Designing an antibody Fv against HigB toxin

The target is the bacterial toxin HigB: MCPGLSCRLIIDTCKYTQYTKTVIKTFRHKGLEDFFKQGSKAGIQPPHAGRLRLQLAKLDASKNHQDMNLPGWKLHPLAGNLKDHWAVWVNGNWRLIFTFDNGDAILVDYQDYH

The starting Fv, with VH and VL each numbered sequentially: VH: EVQLQQSGPELVKPGASVKISCKASGYDFTDYAINWMKQSPEKSLEWIGEIGTLKGETTDNQKFKAKATLTVDKSSSTAYMQLKSLTSEDSAVYYCARHPMKYWGQGTSVTVSS VL: DIVLTQSPASLAVSLGQRATISCRASESVTYDDDSYLQWYQQKPGQPPKVLIYAASLLQSGVPARFSGSGSGTDFSLNIHPVEEDDIAMYFCQQDYNDVPTFGGGTKLEIK

Predicted complex (target, then binder):
């Protein structure tokens, strides 16, 4: 059955709406996930809430790391076992870390960079 | 498809109470908090509060704390807002929205008249 | 609470022309280069729909003829070229602090 559309043609065709489109698919950091979804500050540094909200909103709308290249965010690549991951500055030494899989942000994390 | 379906219009007398429902579908209800807004003809939009859908915790606008009570029923994927001691100033359209206010319900009109 | 004052209250623009809507905040909603200011569109009989977040970032699926600018206390929404589908109310909204507030709205009409 074709979700979201009726199909009727001489040749049966179906169009799917983008019901499954999500941009952030997975988190490594539970407190950050709760903040993104429920607004809970319990698992994050409360002074970071404003910037994290904007960064997560932008990440959710992003298809690749270049979409996170905004003034003051200091987008940069990571190395070693985080090769192909990117980070933006949150505050102080704290970073929002992410990578992309087929246009979706995954493994989103929030760590004291040191 | 994410949908928030609100209960139908209410015509009520001053002093009464009304309970507006907001039924969620197309996602896991307990994953995202629900916000409530008031839109009156004389004022634009006002934020009433937010309720976490997993634990039922609320963050309320102090202006509405005595007027509105927010609850959730996880088993029916439904958020509720009860408005009490209604006056003509409470006549408005009320909206629920999924955190972070990207998906909105269709609105519920409340008319308070004698 | 941070008060958002929109101007004008009503605006009539010819098809294909530019519409500009202003939003002034009673205190800065910008910190460390981040602006906590959104723009919403509300068509008659419909709930609000976000167009712009963080002052200038276009929401996914919103046409590029919508743009936002500004910082601190002064912000603008720009629509160019204006199309018939743009007849709506437009609101700014801040979430700089824990109490989101909305502007009074601007009605866009086609003349």
């Amino acid at each position: 059955m074709c979700p979201g559309l009726s199909c009727r043609l001489i040749i049966d065709t179906c169009k799917y709406t983008q019901y499954t489109k999500t941009v952030i698919k997975t988190f490594r950091h539970k407190g950050l996930e709760d903040f993104f979804k429920q607004g809970s500050k319990a698992g994050i540094q409360p002074p970071h809430a404003g910037r994290l909200r904007l960064q997560l909103a932008k990440l959710d709308a992003s298809k690749n790391h270049q979409d996170m290249n905004l003034p003051g965010w200091k987008l940069h690549p990571l190395a070693g076992n985080l090769k192909d991951h990117w980070a933006v500055w949150v505050n102080g030494n704290w970073r929002l870390i992410f990578t992309f899989d087929n246009g979706d942000a995954i493994l989103v994390d929030y760590q004291d960079y040191h | 498809e994410v949908q928030l379906q609100q209960s139908g219009p209410e015509l009520v007398k001053p002093g009464a109470s009304v309970k507006i429902s907001c039924k969620a579908s197309g996602y896991d209800f307990t994953d995202y908090a629900i916000n409530w807004m008031k839109q009156s003809p004389e004022k634009s939009l006002e934020w009433i509060g937010e309720i976490g859908t997993l634990k039922g915790e609320t963050t309320d606008n102090q202006k509405f704390k005595a007027k509105a009570t927010l609850t959730v029923d996880k088993s029916s994927s439904t958020a509720y807002m009860q408005l009490k001691s209604l006056t003509s100033e409470d006549s408005a359209v009320y909206y629920c929205a999924r955190h972070p206010m990207k998906y909105w319900g269709q609105g519920t009109s409340v008319t308070v008249s004698s | 609470d941070i008060v958002l004052t929109q101007s004008p209250a009503s605006l009539a623009v010819s098809l294909g022309q530019r519409a500009t809507i202003s939003c002034r905040a009673s205190e800065s909603v910008t910190y460390d280069d981040d602006s906590y200011l959104q723009w919403y569109q509300q068509k008659p009989g419909q709930p609000p729909k976000v167009l712009i977040y963080a002052a200038s970032l276009l929401q996914s699926g919103v046409p590029a003829r919508f743009s936002g600018s500004g910082s601190g206390t002064d912000f603008s929404l720009n629509i160019h070229p204006v199309e018939e589908d743009d007849i709506a109310m437009y609101f700014c909204q801040q979430d700089y602090n824990d109490v989101p507030t909305f502007g009074g709205g601007t009605k866009l009409e086609i003349k």

All structures and binding effects here are computed predictions, not measurements.

1. VH His99, in CDR-H3, rests against target Lys37. Would His99Phe be expected to make binding worse or better? Far worse, so the starting design stays the parent. No reliable pose emerges, leaving no new contacts to read. One possibility is that this spot needs a side chain able to form hydrogen bonds, which phenylalanine lacks.

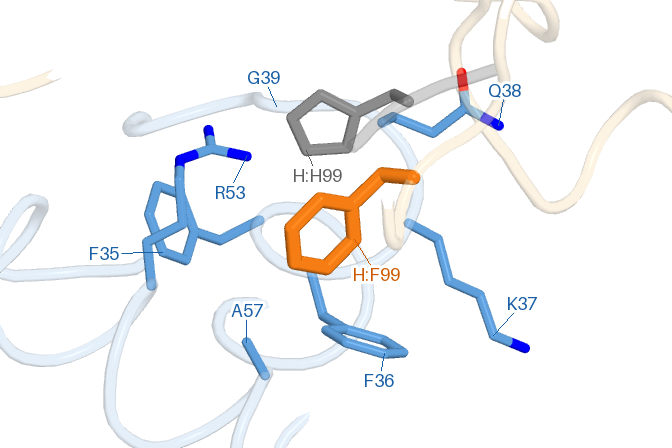
VH His99Phe near target Phe36, Lys37 and Gln38, with the old side chain gray, the new one orange and target residues blue. In every panel, a dashed line is a polar contact in that particular model; a bond that most other predictions lack is treated as absent in the text.

2. Is VH His99Arg, replacing the same histidine beside target Lys37, predicted to be harmful or helpful? Very helpful, and this variant becomes the parent. Arginine hydrogen-bonds to the backbone of target Phe36 and lies against Gln38 and Gly39. The pose shifts, and VH Lys102 gains a salt bridge to target Asp60. A long, positive hydrogen-bond donor probably suits the backbone carbonyls exposed where this target helix ends.

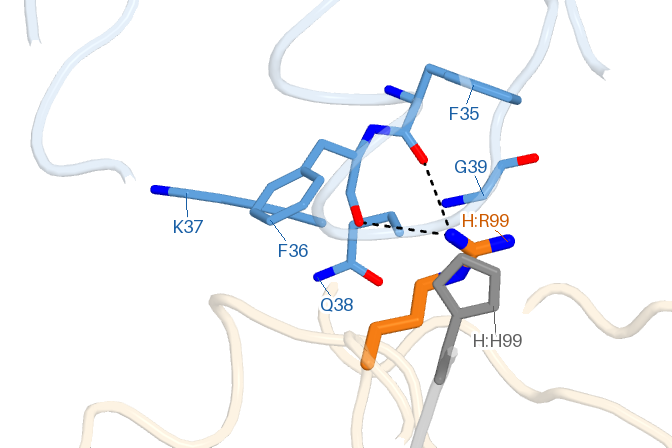
VH His99Arg with the target stretch from Phe35 to Gly39.

3. VH Glu50, in CDR-H2, only grazes target Gln38 and Gly39. Does Glu50Thr compromise predicted binding relative to the parent? Yes, and the mutation is dropped. Threonine makes no lasting contact with the target, but losing so faint a touch hardly explains the result.

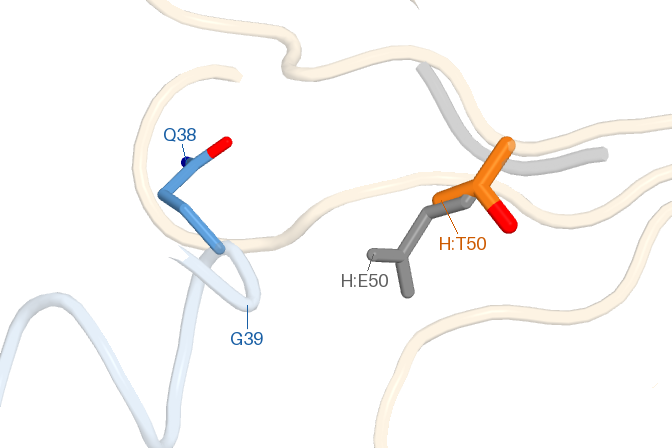
VH Glu50Thr with target Gln38 and Gly39.

4. VL Tyr36, in CDR-L1, sits against target Gly50 and Leu54 and hydrogen-bonds to the backbone of Arg51. Is the Fv a worse predicted binder after Tyr36Leu? No, it does about the same, and the parent stays. Leucine keeps the packing without the hydrogen bond, while VL Tyr31 gains contacts with target Arg51 and Asn91, which may make up the difference.

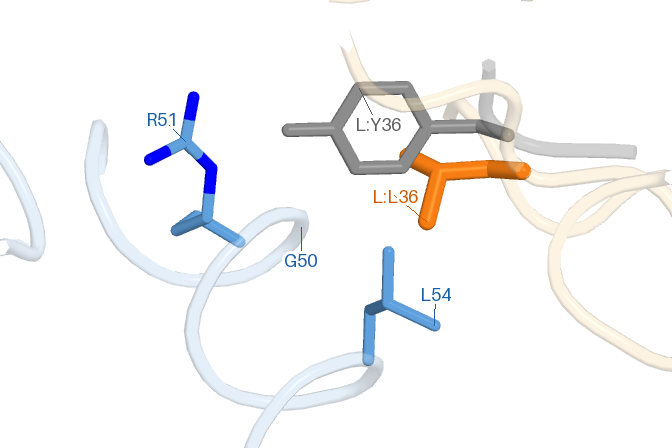
VL Tyr36Leu with target Gly50, Arg51 and Leu54.

5. VL Asp33, in CDR-L1, has no consistent contact with the target. Would the charge reversal Asp33Lys make modelled binding worse or better? Neither, so it is not kept. Lysine finds no steady partner either, and VL Tyr53 loses its contact with target Ala57. Charge probably matters little on a side chain so uninvolved in the interface.

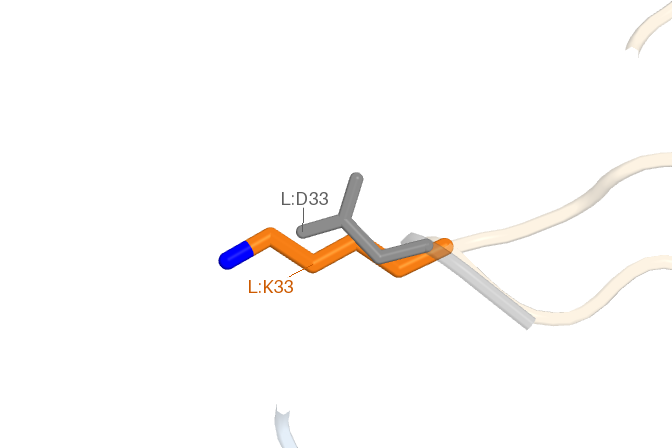
VL Asp33Lys, with no target residue near enough to draw.

6. Next door, VL Asp34 forms a salt bridge with target Arg51, hydrogen-bonds to Trp73 and packs against Arg51 and Leu54. Is Asp34Tyr harmful or helpful in the prediction? Harmful, apparently, and the aspartate stays. Tyrosine gives up those contacts and leans on target Leu70, while VL Asp33 reaches Pro71 and VL Tyr53 leaves Ala57. The new packing seems a poor trade for a carboxylate that serves both an arginine and a tryptophan.

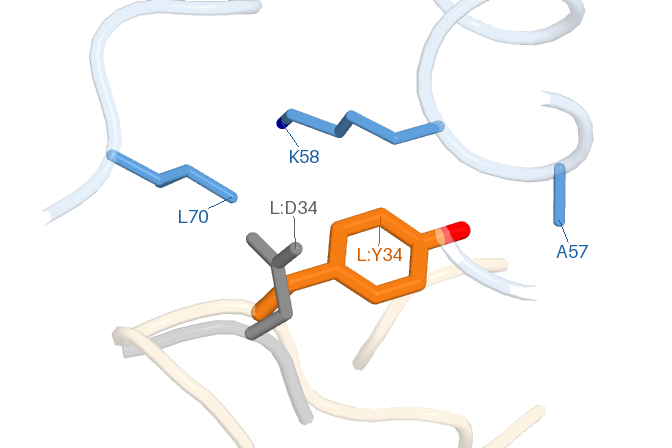
VL Asp34Tyr near target Ala57, Lys58 and Leu70, with the old binder overlaid on the new pose.

7. VH Tyr32, in CDR-H1, lies against target Lys37. Does Tyr32Trp compromise computed binding? No, it improves it, and the parent now carries VH Tyr32Trp + His99Arg. Tryptophan keeps the contact with target Lys37 and adds Phe36, while the pose shifts and VH Arg99 leaves target Gly39. The larger ring probably covers more of the nonpolar surface on this helix.

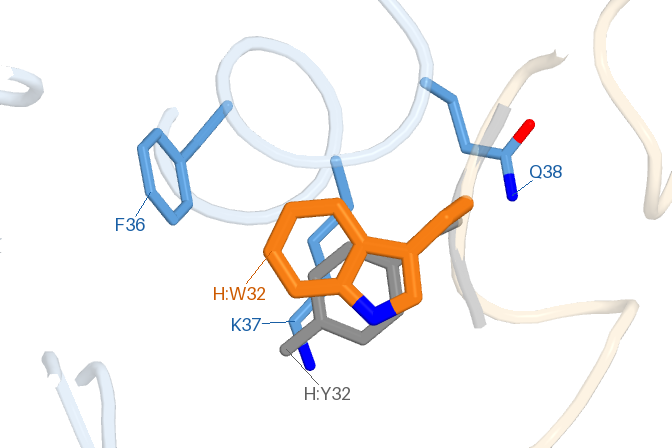
VH Tyr32Trp with target Phe36, Lys37 and Gln38.

8. VH Glu50 still just brushes target Gln38 and Gly39. Is the Fv expected to bind worse after Glu50Ile? Yes, so the parent is unchanged. Isoleucine scarcely reaches target Gln38, though VH Arg99 regains target Gly39. Again the contacts give no clear reason. Threonine and isoleucine are both uncharged and beta-branched, so the glutamate's charge or shape may help support nearby binder residues.

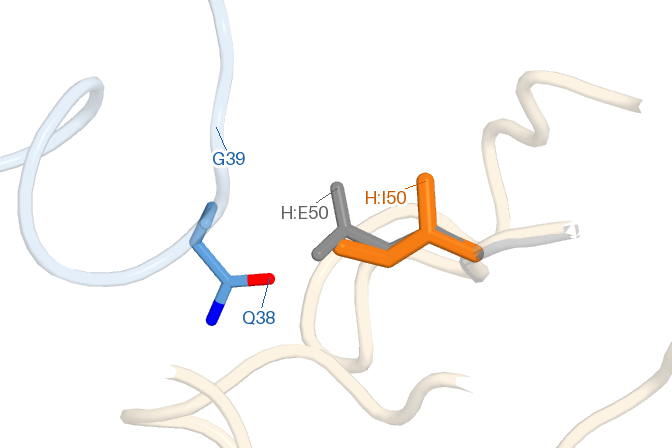
VH Glu50Ile with target Gln38 and Gly39.

9. VL Asp33 has no steady target partner in this parent either. Would Asp33Lys now make predicted binding worse or better? Neither, and it is set aside again. This time lysine touches target Pro71, but that loop contact appears too peripheral to matter.

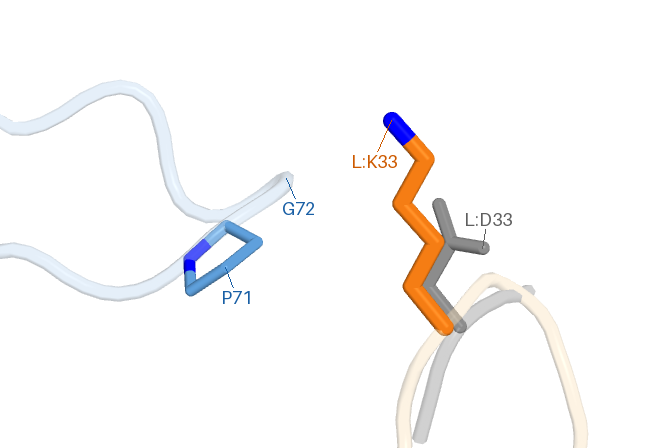
VL Asp33Lys with target Pro71 and Gly72.

10. VH Pro100, in CDR-H3, makes only glancing contact with target Asp60. Is Pro100Arg modelled as harmful or helpful? Neither, apparently, so the parent stays. Arginine reaches target Phe36 and Ala57, and VH Arg99 touches target Gly39 again. The added packing may be offset by the cost of placing a charge against nonpolar side chains.

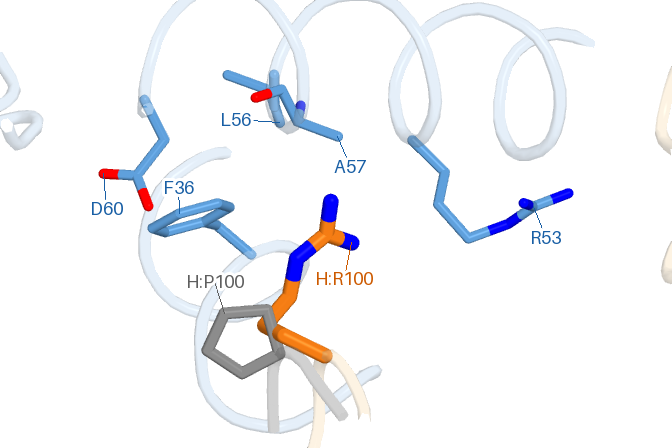
VH Pro100Arg with target Phe36, Arg53, Ala57 and Asp60.

11. VL Asp32, in CDR-L1, forms a salt bridge with target Arg51. Does Asp32Tyr compromise predicted binding? No, it roughly matches the parent, and is not carried forward. Tyrosine packs against target Trp89 instead, and VL Asp33 picks up Pro71. Aromatic packing may compensate for the lost salt bridge, especially with VL Asp34 still available to pair with target Arg51.

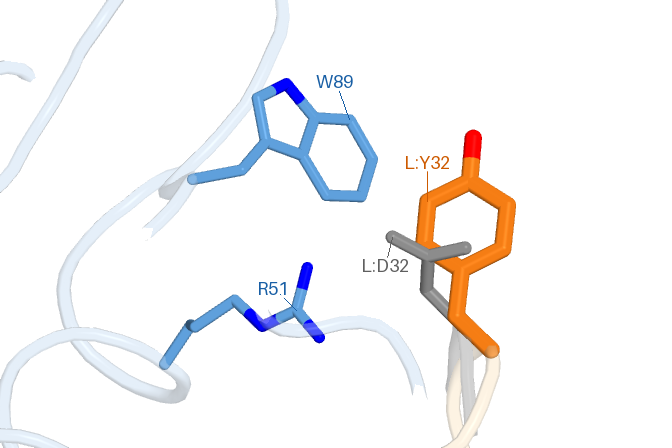
VL Asp32Tyr with target Arg51 and Trp89.

12. VH Asp31, in CDR-H1, hydrogen-bonds through its backbone to target Gln38. Is the Fv a worse binder in the model after Asp31Gly? Yes, and the mutation is discarded. Glycine keeps that bond, but the pose shifts, so the cause is uncertain. Glycine may loosen the loop, and it removes a negative charge that paired with target Lys37 in the starting design.

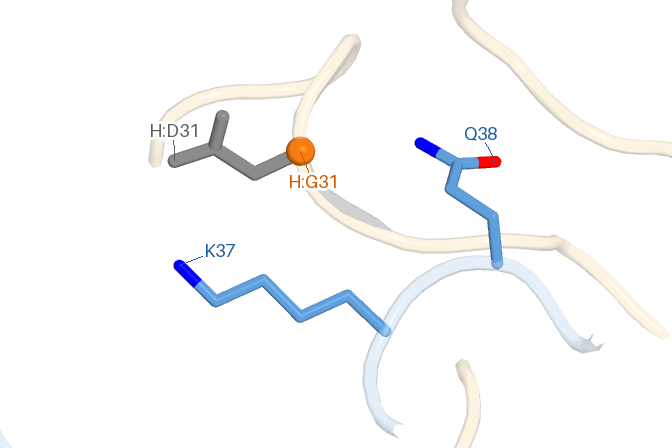
VH Asp31Gly with target Lys37 and Gln38.

13. VH Pro100 still hardly reaches target Asp60. Would Pro100Phe be expected to make binding worse or better? Better, and it joins the parent. Phenylalanine nestles against target Phe36, Arg53 and Ala57. VH Arg99 regains target Gly39, while the VH Asp31 bond to Gln38 and the VL Tyr53 contact with Ala57 are lost. Since arginine reached much the same patch without benefit, an uncharged ring seems the better match for it.

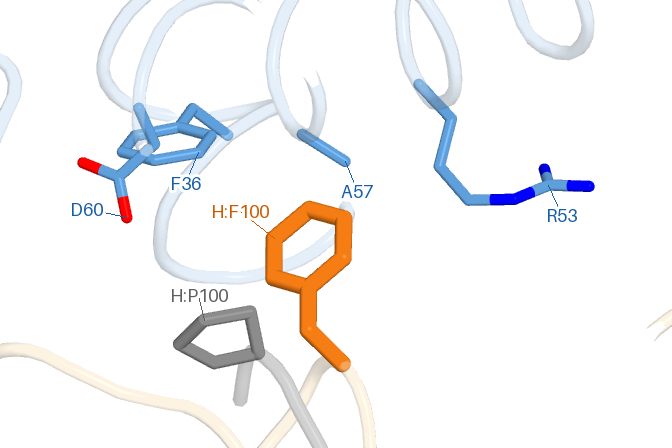
VH Pro100Phe with target Phe36, Arg53, Ala57 and Asp60.

14. VL Leu57, in CDR-L2, packs against Leu70 in a target loop. Is Leu57Gly predicted to be harmful or helpful? Very harmful, so the leucine stays. Glycine only skims target Lys58, the pose shifts, and VL Tyr53 loses its hold on that lysine. Added contacts from VH Asp31 to target Gln38, and from VL Asp34 and Tyr36 to target Arg51, do not make up for it. The leucine pair probably anchors this side of the interface, and glycine may also slacken the binder loop.

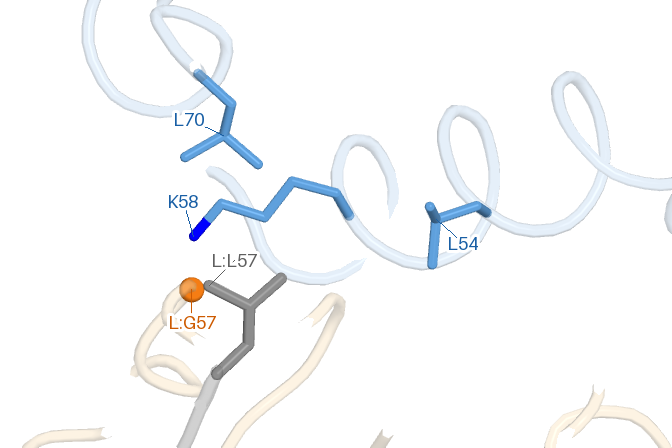
VL Leu57Gly with target Leu54, Lys58 and Leu70.

15. VL Tyr36 now rests on target Gly50 and hydrogen-bonds to the backbone of Arg51. Does Tyr36Val compromise computed binding? Yes, and the parent stands. Valine touches only target Leu54, and VL Asp32 loses its backbone hydrogen bond to Arg51, although VH Arg99, VL Tyr31 and VL Asp34 gain some packing. Leucine was tolerated in an earlier parent without the hydroxyl, so valine's shorter reach, falling short of target Gly50, is the likelier cause.

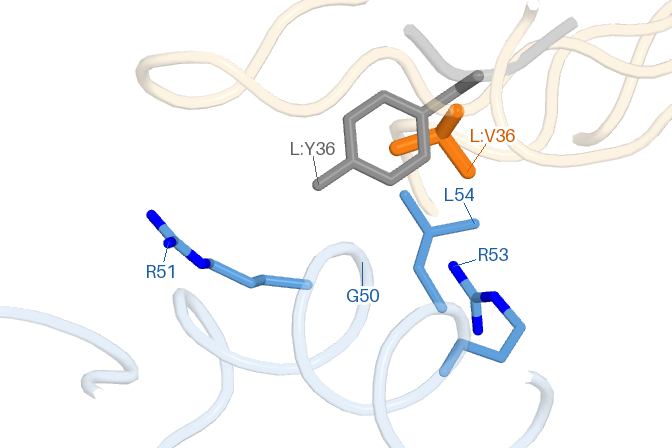
VL Tyr36Val with target Gly50, Arg51, Arg53 and Leu54.

16. In this parent, VL Asp32 holds target Arg51 by a backbone hydrogen bond as well as a salt bridge. Is the Fv a worse predicted binder after Asp32Tyr? No, it does about the same, and the aspartate is retained. Tyrosine again finds target Trp89, VL Asp33 touches Pro71 and Gly72, and VH Asp31 recovers its bond to Gln38. The gains and losses seem to balance.

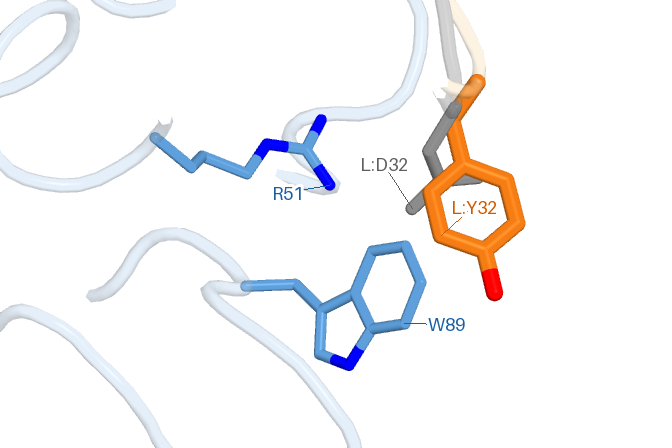
VL Asp32Tyr with target Arg51 and Trp89.

The best design carries VH Tyr32Trp + His99Arg + Pro100Phe, with VL unchanged. Its modelled interface is confident, and it is predicted to bind far better than the starting Fv.

Its sequence is: VH: EVQLQQSGPELVKPGASVKISCKASGYDFTDWAINWMKQSPEKSLEWIGEIGTLKGETTDNQKFKAKATLTVDKSSSTAYMQLKSLTSEDSAVYYCARRFMKYWGQGTSVTVSS VL: DIVLTQSPASLAVSLGQRATISCRASESVTYDDDSYLQWYQQKPGQPPKVLIYAASLLQSGVPARFSGSGSGTDFSLNIHPVEEDDIAMYFCQQDYNDVPTFGGGTKLEIK

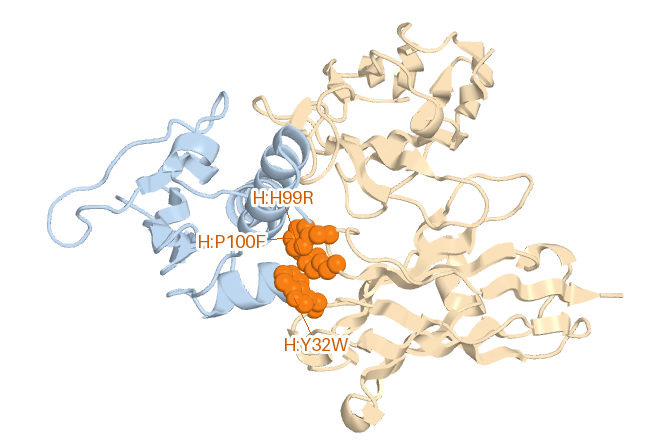
The whole final complex, with the target pale blue, the binder pale orange and the side chains that differ from the start shown as orange spheres.

On the VH side, the predictions favor a close grip on the target helix from Phe35 to Gln38. Arginine at VH 99 hydrogen-bonds to the backbone of target Phe35 and Phe36, while tryptophan at VH 32 and phenylalanine at VH 100 both cover target Phe36. Around them, VH Thr30, Ala33 and Thr53 hydrogen-bond to target Lys37 or Gln38, and VH Asp31 pairs with Lys37.

On the VL side, they favor acids facing the target's positive charges, above all VL Asp34 at target Arg51 and Trp73. VL Asp95 and Asp98 pair with target Arg53 and Lys41, though neither was varied. They also favor a hydrophobic side chain at VL 57 to meet target Leu70, and one at VL 36 long enough to reach target Gly50. VL 32 accepts aspartate or tyrosine, and VL 33 either charge.

The predictions weigh against phenylalanine at VH 99, glycine at VH 31 or VL 57, tyrosine at VL 34 and valine at VL 36. They also favor keeping VH Glu50 over threonine or isoleucine, even though it makes so little contact with the target.